Designing an antibody Fv against a MarR family transcriptional regulator

A surface rich in glutamate, lysine and glutamine poses a chemical problem: its polar groups are well served by water, and a binder that covers them must supply replacement partners. The site considered here, on a MarR family transcriptional regulator from Paenibacillaceae, mixes such groups with a few hydrophobic side chains across helices, strands and loops.

The target sequence is: METKEIVFRQLTAVIASAHQLHYEMLKDVPLDDLTPLQYEIMEFLWVKQPQTLSQISECKGISMPNTSREIKRLSELGFCQKLEDREDRRKQHIHLTELGEKRMSAVFDHMREHFYRRIRGIPEDKLGEVSAAMALLESTILRV

The starting Fv is: VH: EVQLVESGGGLVKPGGSLKLSCAASGFTFSDYWMSWVRQTPEKRLEWVAMIRYFGTVTYYPDSVKGRFTISRDNAKNTLYLQMSSLRSEDTAMYYCARNKDTYYFGYWGQGTLVTVSS VL: DIQMTQSPASQSASLGESVTITCLASQTVSDEVAWYQQKPGKSPQLLIYANDKLADGVPSRFSGSGSGTKFSFKISSLQAEDFVSYYCQQNYLFLWTFGGGTKLEIK

This is the structural model for those sequences.
């Protein structure tokens, strides 16, 4: 079997497992005040802020009108706001508010605690190998 | 025009404490992550602290974690670095920086010198 | 824990020449490398960010490239003001580390 096919099969299996792990890390987090899409936007902003509406639309695969509506709703909830870019006032960048950052910090602390329990018992040298593999993936097939 | 003016540097003995300030003007301060970066006498650049928009999230390298505290007062457009348990290797020019696109040091102040010696 | 080994530590060149400065990371890092210029007695200034993007107002004679562990910075057609110091910087996993610097001197 060619290396290309092996890597493709591994990637698809890893994607499925990563989705399951993400679900497990979040299932006990109280998110009742957010729709699934709103949560995904908040999580994206936590990692990649600031972002324009078009960047959020492209990343989440939703239309610009729907993106604008969800950002407005998140702003009304007090979780995000527009950045005033003094260098280019024509671009509207969005970032989390203080409330939004505190919320996502608590979510990521919960996810981290779950992750640490999951990896308990994995030897340090094996974790080092995982770290190197993640870096390789980010620089090659996951490169954006 | 973007300006960052550091102050509070000086001579301090090992084990001592010092608080640096950075006065910001010419931009909306709360719209940016802010950082402290130092340059040693050997001209090496070292990142020492970073703080998100509202001060709820901070980052430190292991070399200063537990000894240095970055903070900001968005009402006063001021960034701070509280340093404690100072060591001779902390001797450096300390720069205030405004982050660009979160991950880069886009604008730098002129620096304030901290000297740690007996 | 990611080390950036910058080379050369110093380099001589003439006006109008091109020079290349290299940074090697101790492990694979993101392609988010930046390059800074520092004039004597002044603070550093951002020239290149996100590996190959010019900061505002930076002349096109400056360029960056690379991926993985090896990153390069090039100055084409050297001007008198270019004979100063340069630093690379990586930001992988919210850990910012700089290269040791390169001083560019006029022949």
């Amino acid at each position: 079997m060619e290396t290309k096919e092996i890597v493709f099969r591994q990637l698809t299996a890893v994607i499925a497992s990563a989705h399951q792990l993400h679900y497990e890390m979040l299932k006990d987090v109280p998110l009742d005040d957010l729709t699934p899409l709103q949560y995904e936007i908040m999580e994206f902003l936590w990692v990649k802020q600031p972002q324009t509406l078009s960047q959020i639309s492209e990343c989440k695969g939703i239309s610009m009108p729907n993106t604008s509506r969800e950002i407005k709703r998140l702003s009304e909830l007090g979780f995000c706001q527009k950045l005033e870019d003094r260098e280019d006032r024509r671009k509207q960048h969005i970032h989390l508010t203080e409330l939004g950052e505190k919320r996502m910090s608590a979510v990521f602390d919960h996810m981290r605690e779950h992750f640490y329990r999951r990896i308990r018992g994995i030897p340090e040298d094996k974790l080092g190998e995982v770290s190197a593999a993640m870096a390789l993936l980010e620089s090659t097939i996951l490169r954006v | 025009e973007v300006q960052l003016v550091e102050s509070g540097g000086g001579l301090v003995k090992p084990g001592g404490s010092l608080k640096l300030s950075c006065a910001a003007s010419g931009f909306t301060f709360s719209d940016y992550w802010m950082s402290w970066v130092r340059q040693t006498p050997e001209k090496r650049l070292e990142w020492v602290a970073m703080i998100r928009y509202f001060g709820t999230v901070t980052y430190y390298p292991d070399s200063v974690k537990g000894r240095f505290t970055i903070s900001r007062d968005n009402a006063k457009n001021t960034l701070y670095l509280q340093m404690s348990s100072l060591r001779s290797e902390d001797t450096a020019m300390y720069y205030c920086a405004r982050n660009k696109d979160t991950y880069y040091f886009g604008y730098w102040g002129q620096g304030t010198l901290v000297t740690v010696s007996s | 824990d990611i080390q950036m080994t910058q080379s050369p530590a110093s380099q001589s060149a003439s006006l109008g020449e091109s020079v290349t400065i290299t940074c090697l990371a101790s492990q694979t890092v993101s392609d988010e490398v930046a390059w800074y210029q520092q004039k004597p007695g002044k603070s550093p200034q951002l020239l290149i960010y996100a590996n190959d993007k010019l900061a505002d107002g930076v002349p096109s004679r400056f360029s960056g490239s690379g991926s993985g562990t090896k990153f390069s910075f090039k100055i084409s057609s050297l001007q008198a003001e270019d004979f100063v110091s340069y630093y690379c910087q990586q930001n992988y996993l919210f850990l910012w580390t700089f290269g040791g610097g390169t001083k560019l001197e006029i022949k």

All structures and effects on binding described here are computed predictions, not measurements. Binder residues are marked VH or VL, and numbering runs sequentially along each chain instead of following an antibody scheme. Each candidate is built on, and compared with, the best design so far, called the template.

The first candidate puts serine in place of VH Phe54, whose ring in CDR-H2 rests against target His95, Thr97 and Glu98. The substitution is predicted to be strongly detrimental to binding, and the starting design remains the template. No reliable pose emerges, perhaps because serine cannot cover the surface that the ring leaves bare.

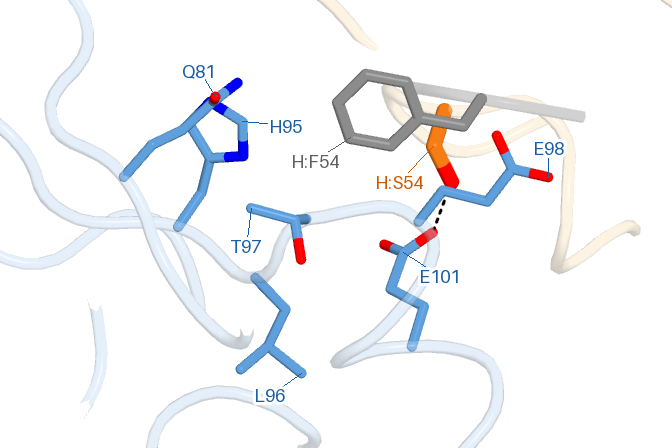
Serine in place of VH Phe54 near target His95, Thr97 and Glu98, with the old side chain gray, the new one orange and target residues blue. In every panel, a dashed line is a polar contact in that particular model; the text counts only contacts that most of the models share.

The next candidate combines serine in place of VH Phe54 with arginine in place of VH Tyr53, which lies against target Gln49 and His95. The pair is a probable improvement and becomes the template. The pose shifts. Arg53 forms a salt bridge and a backbone hydrogen bond with target Glu101, hydrogen-bonds to Gln49 and the Leu96 backbone, and lies along His95 and Glu98, while Ser54 meets target Glu98 and Lys102. VH Trp33 gains a hydrogen bond to Glu101, and VH Arg52 gives up its salt bridge there. Since the serine alone fares badly, the arginine accounts for the rescue, probably by satisfying several polar groups at once. Whether serine is preferable to phenylalanine beside it is untested.

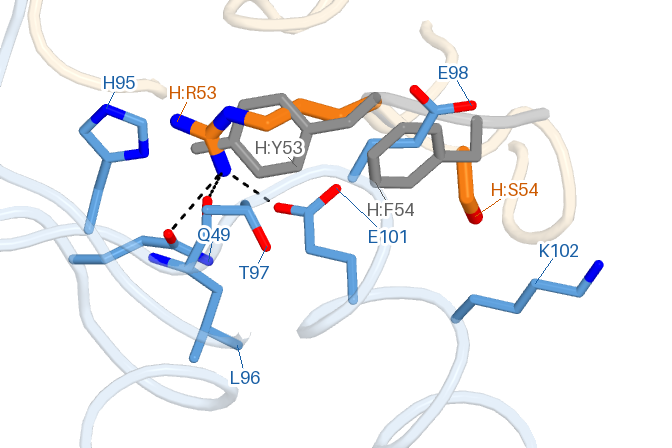
Arginine and serine in place of VH Tyr53 and Phe54 near target Gln49, His95, Glu98 and Glu101, with the old binder laid onto the new pose.

Now phenylalanine goes in place of VH Arg53, the partner of target Glu101, and tyrosine in place of VL Asp31, which forms a salt bridge with target Arg143. Per the model, these substitutions probably lower affinity sharply, and the template stands. The Fv cannot be placed with confidence. Each change removes a charge pair, so either could be responsible.

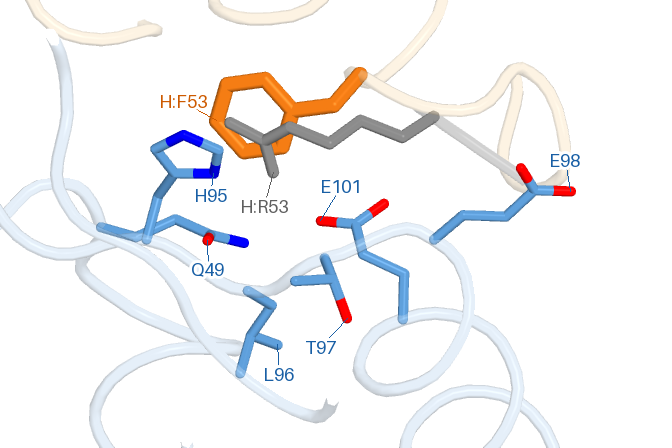
Phenylalanine in place of VH Arg53 near target Gln49, His95 and Glu101.

Consider glycine in place of VH Thr102, which touches target Gln49 and hydrogen-bonds to its backbone, together with glutamate in place of VL Asp31, opposite target Arg143. The prediction is very unfavorable, with no dependable structure to inspect. Glycine may loosen CDR-H3, or the longer acid may misplace its charge, but the effects are not separated.

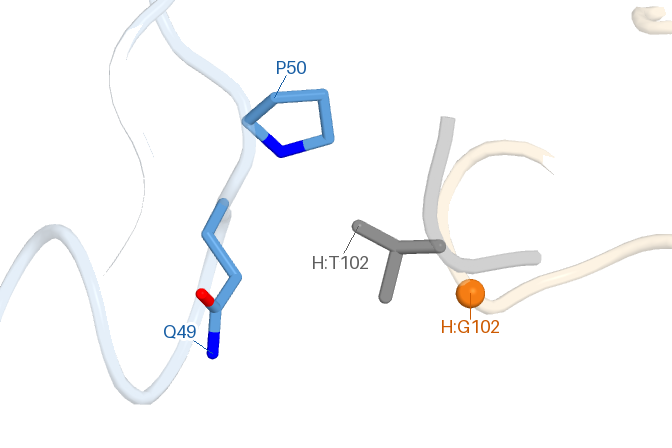
Glycine in place of VH Thr102 beside target Gln49 and Pro50.

In CDR-H1, tyrosine goes in place of VH Ser30, which only grazes target Glu98. Predicted association is heavily disfavored relative to the template, and the binding geometry is unresolved. So faint a contact does not explain the result, though there may be too little room for a ring.

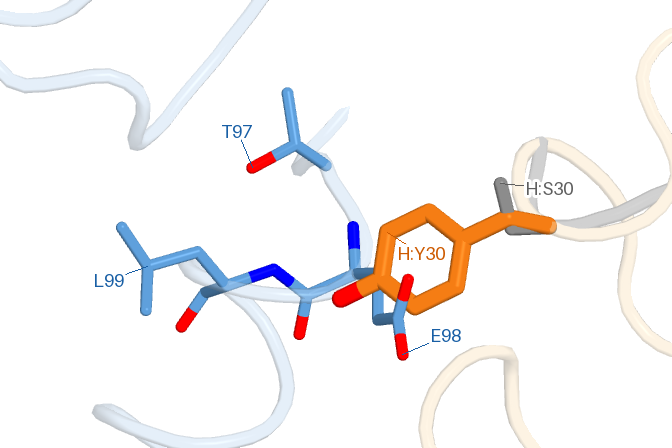
Tyrosine in place of VH Ser30, laid onto the template's pose near target Thr97, Glu98 and Leu99.

Another candidate has arginine in place of VH Tyr32, which brushes target Asp85, and phenylalanine in place of VL Glu32, which pairs with target Lys48. Benchmarked against the template, it ranks far lower for predicted binding. No trustworthy complex results. Losing the salt bridge to the lysine is a plausible cause, although the new arginine may contribute.

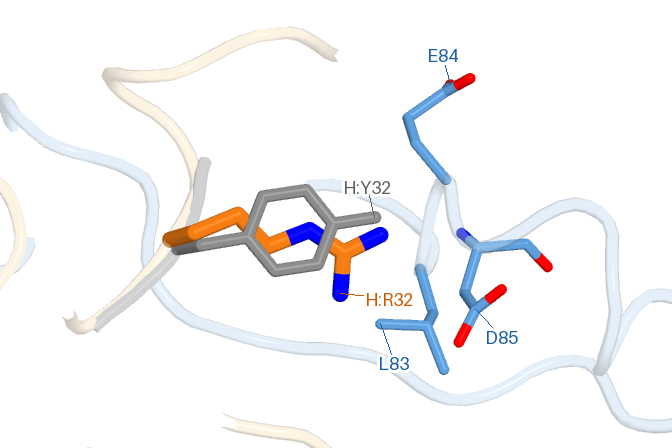
Arginine in place of VH Tyr32, laid onto the template's pose near target Leu83, Glu84 and Asp85.

Two charges become amides with glutamine in place of VH Arg53, at target Glu101, and asparagine in place of VH Asp101, which sits against target Pro50. The pair is predicted to be detrimental to binding and is set aside. Gln53 keeps hydrogen bonds to target Gln49 and Glu101 but loses the salt bridge and the packing, while Asn101 scarcely reaches Pro50. VH Trp33 also loses its hydrogen bond. A thinner network around the glutamate is the likely cost, though both substitutions may matter.

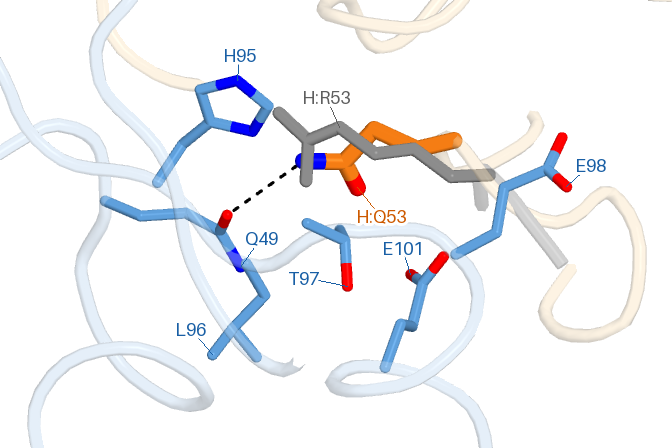
Glutamine in place of VH Arg53 near target Gln49, His95 and Glu101.

Next comes tyrosine in place of VH Arg52, which presses against target Trp46 and Glu101 and hydrogen-bonds to the Trp46 backbone. This is a probable impairment, and a large one. No convincing pose is found; a rigid, neutral ring presumably cannot reproduce the reach and charge of arginine.

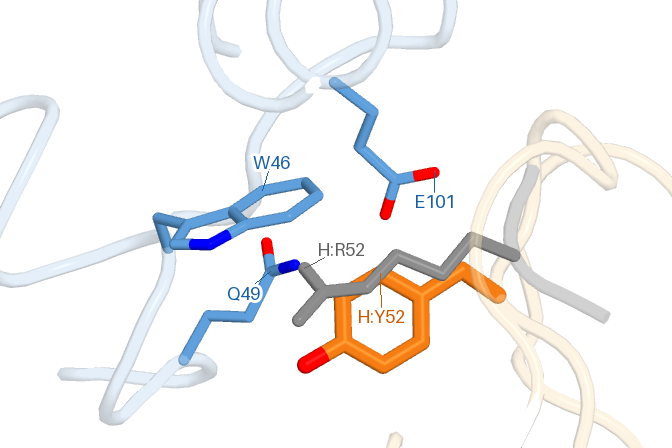
Tyrosine in place of VH Arg52 near target Trp46, Gln49 and Glu101.

Take arginine in place of VH Ser54, which nestles against target Glu98 and Lys102. The model suggests that this greatly lowers affinity, and it offers no firm placement. Although the glutamate might attract an arginine, the neighboring lysine could repel it.

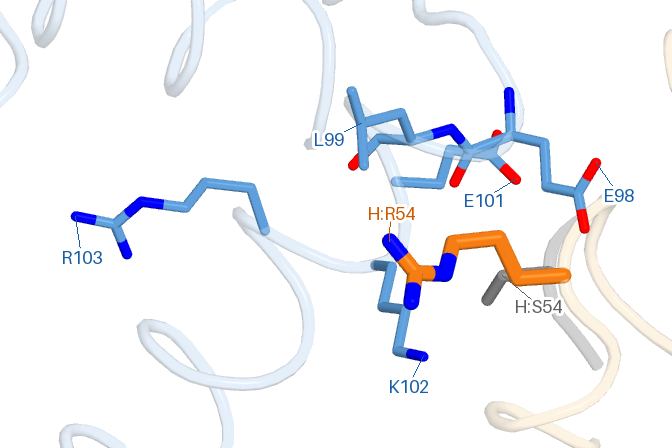
Arginine in place of VH Ser54, laid onto the template's pose near target Glu98, Glu101, Lys102 and Arg103.

In CDR-H3, asparagine goes in place of VH Thr102 and phenylalanine in place of VH Tyr103. Both old residues hydrogen-bond to the backbone of target Gln49. The computed effect is strongly unfavorable, and the new contacts cannot be assigned. Two hydroxyl groups disappear together, which may release the hold on this target loop.

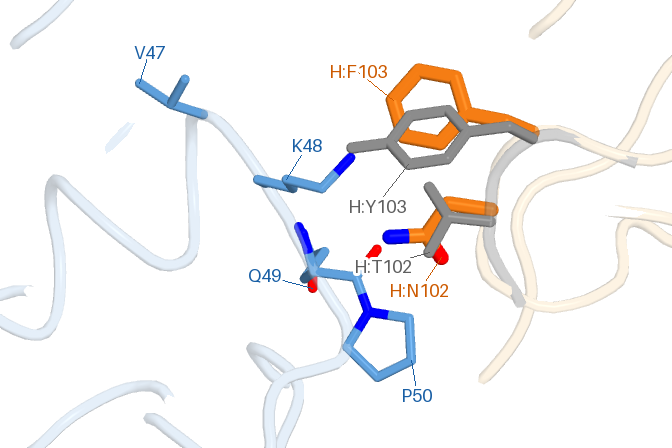
Asparagine and phenylalanine in place of VH Thr102 and Tyr103, laid onto the template's pose near target Val47, Lys48, Gln49 and Pro50.

A further candidate carries tyrosine in place of both VH Trp33 and VH Arg53, two hydrogen-bonding partners of target Glu101. Its modelled association is much disfavored relative to the template, and its pose is uncertain. Disturbing two partners of one acidic residue probably leaves that charge poorly compensated.

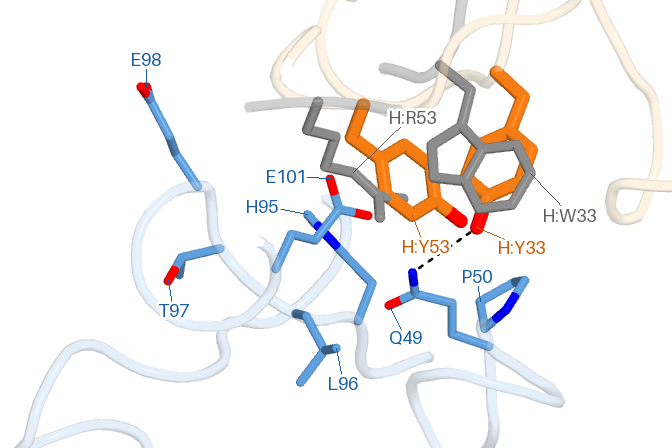
Tyrosine in place of both VH Trp33 and Arg53 near target Gln49, His95 and Glu101.

Glutamine in place of VH Arg53, at target Glu101, now accompanies leucine in place of VL Tyr92, which contacts and hydrogen-bonds to target Glu138. This variant ranks lower than the template for predicted binding. In a shifted pose, Gln53 hydrogen-bonds to target Gln49, His95 and the Leu96 backbone, while Leu92 makes no lasting contact. Both glutamine candidates lose less than those that swap Arg53 for a ring, hinting that an amide preserves part of its role, although the accompanying substitutions cloud the comparison.

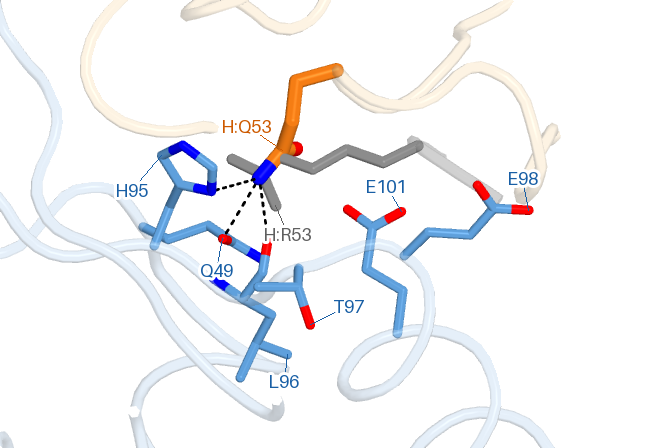
Glutamine in place of VH Arg53 near target Gln49, His95 and Leu96.

Now take glycine in place of VH Ser54, the neighbor of target Glu98 and Lys102. It is predicted to be severely detrimental to binding. Gly54 only skims target Glu98 and Glu101. VH Arg53 loses its backbone hydrogen bond to Glu101 and VH Asn74 its bond to Glu98, although VH Arg52 regains its salt bridge. Added flexibility may unsettle the loop that positions Arg53.

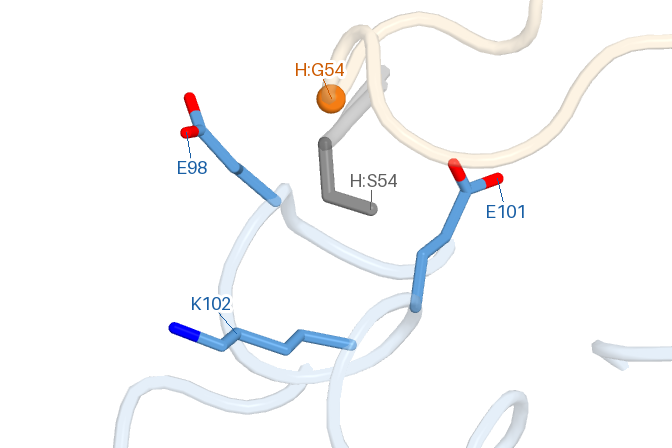
Glycine in place of VH Ser54 near target Glu98, Glu101 and Lys102.

One residue along, proline goes in place of VH Gly55, which has no consistent contact with the target. Predicted association is favored over the template, and the substitution is kept. Pro55 rests on target Glu98, VH Arg53 adds contact with target Thr97, and VH Ser54 gains packing and a backbone hydrogen bond with target Glu101. VH Thr56 loses its bond to target Ser105. The ring probably adds surface while steadying CDR-H2.

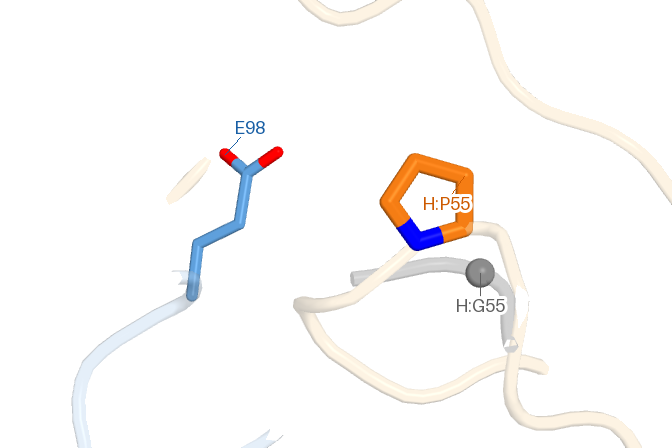
Proline in place of VH Gly55 beside target Glu98.

The best design overall carries arginine, serine and proline in place of VH Tyr53, Phe54 and Gly55. It ranks far above the start for predicted binding, with moderate confidence in its interface.

Its sequence is: VH: EVQLVESGGGLVKPGGSLKLSCAASGFTFSDYWMSWVRQTPEKRLEWVAMIRRSPTVTYYPDSVKGRFTISRDNAKNTLYLQMSSLRSEDTAMYYCARNKDTYYFGYWGQGTLVTVSS VL: DIQMTQSPASQSASLGESVTITCLASQTVSDEVAWYQQKPGKSPQLLIYANDKLADGVPSRFSGSGSGTKFSFKISSLQAEDFVSYYCQQNYLFLWTFGGGTKLEIK

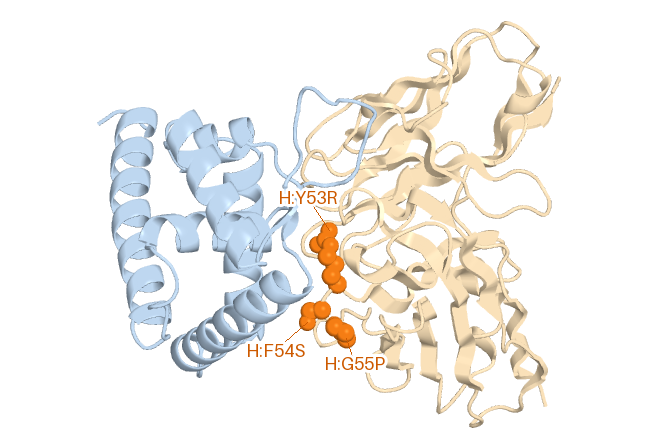
The final complex, with the target pale blue, the binder pale orange and the side chains that differ from the start as orange spheres.

For this target, the predictions favor a polar network around Glu101, with arginine at VH 53 supported by VH Trp33 and by VH Arg52, which also covers target Trp46. Beside Arg53 they prefer serine at VH 54 to glycine or arginine, and proline at VH 55 to glycine. They also appear to favor hydroxyl-bearing residues at VH 102 and 103 against the target backbone around Gln49, an acid at VL 32 facing target Lys48, and tyrosine at VL 92 facing target Glu138, although that evidence comes only from paired substitutions. They argue against tyrosine at VH 30 or 52, against giving up the charge at VH 53, and against trimming VH Phe54 to serine without the neighboring arginine.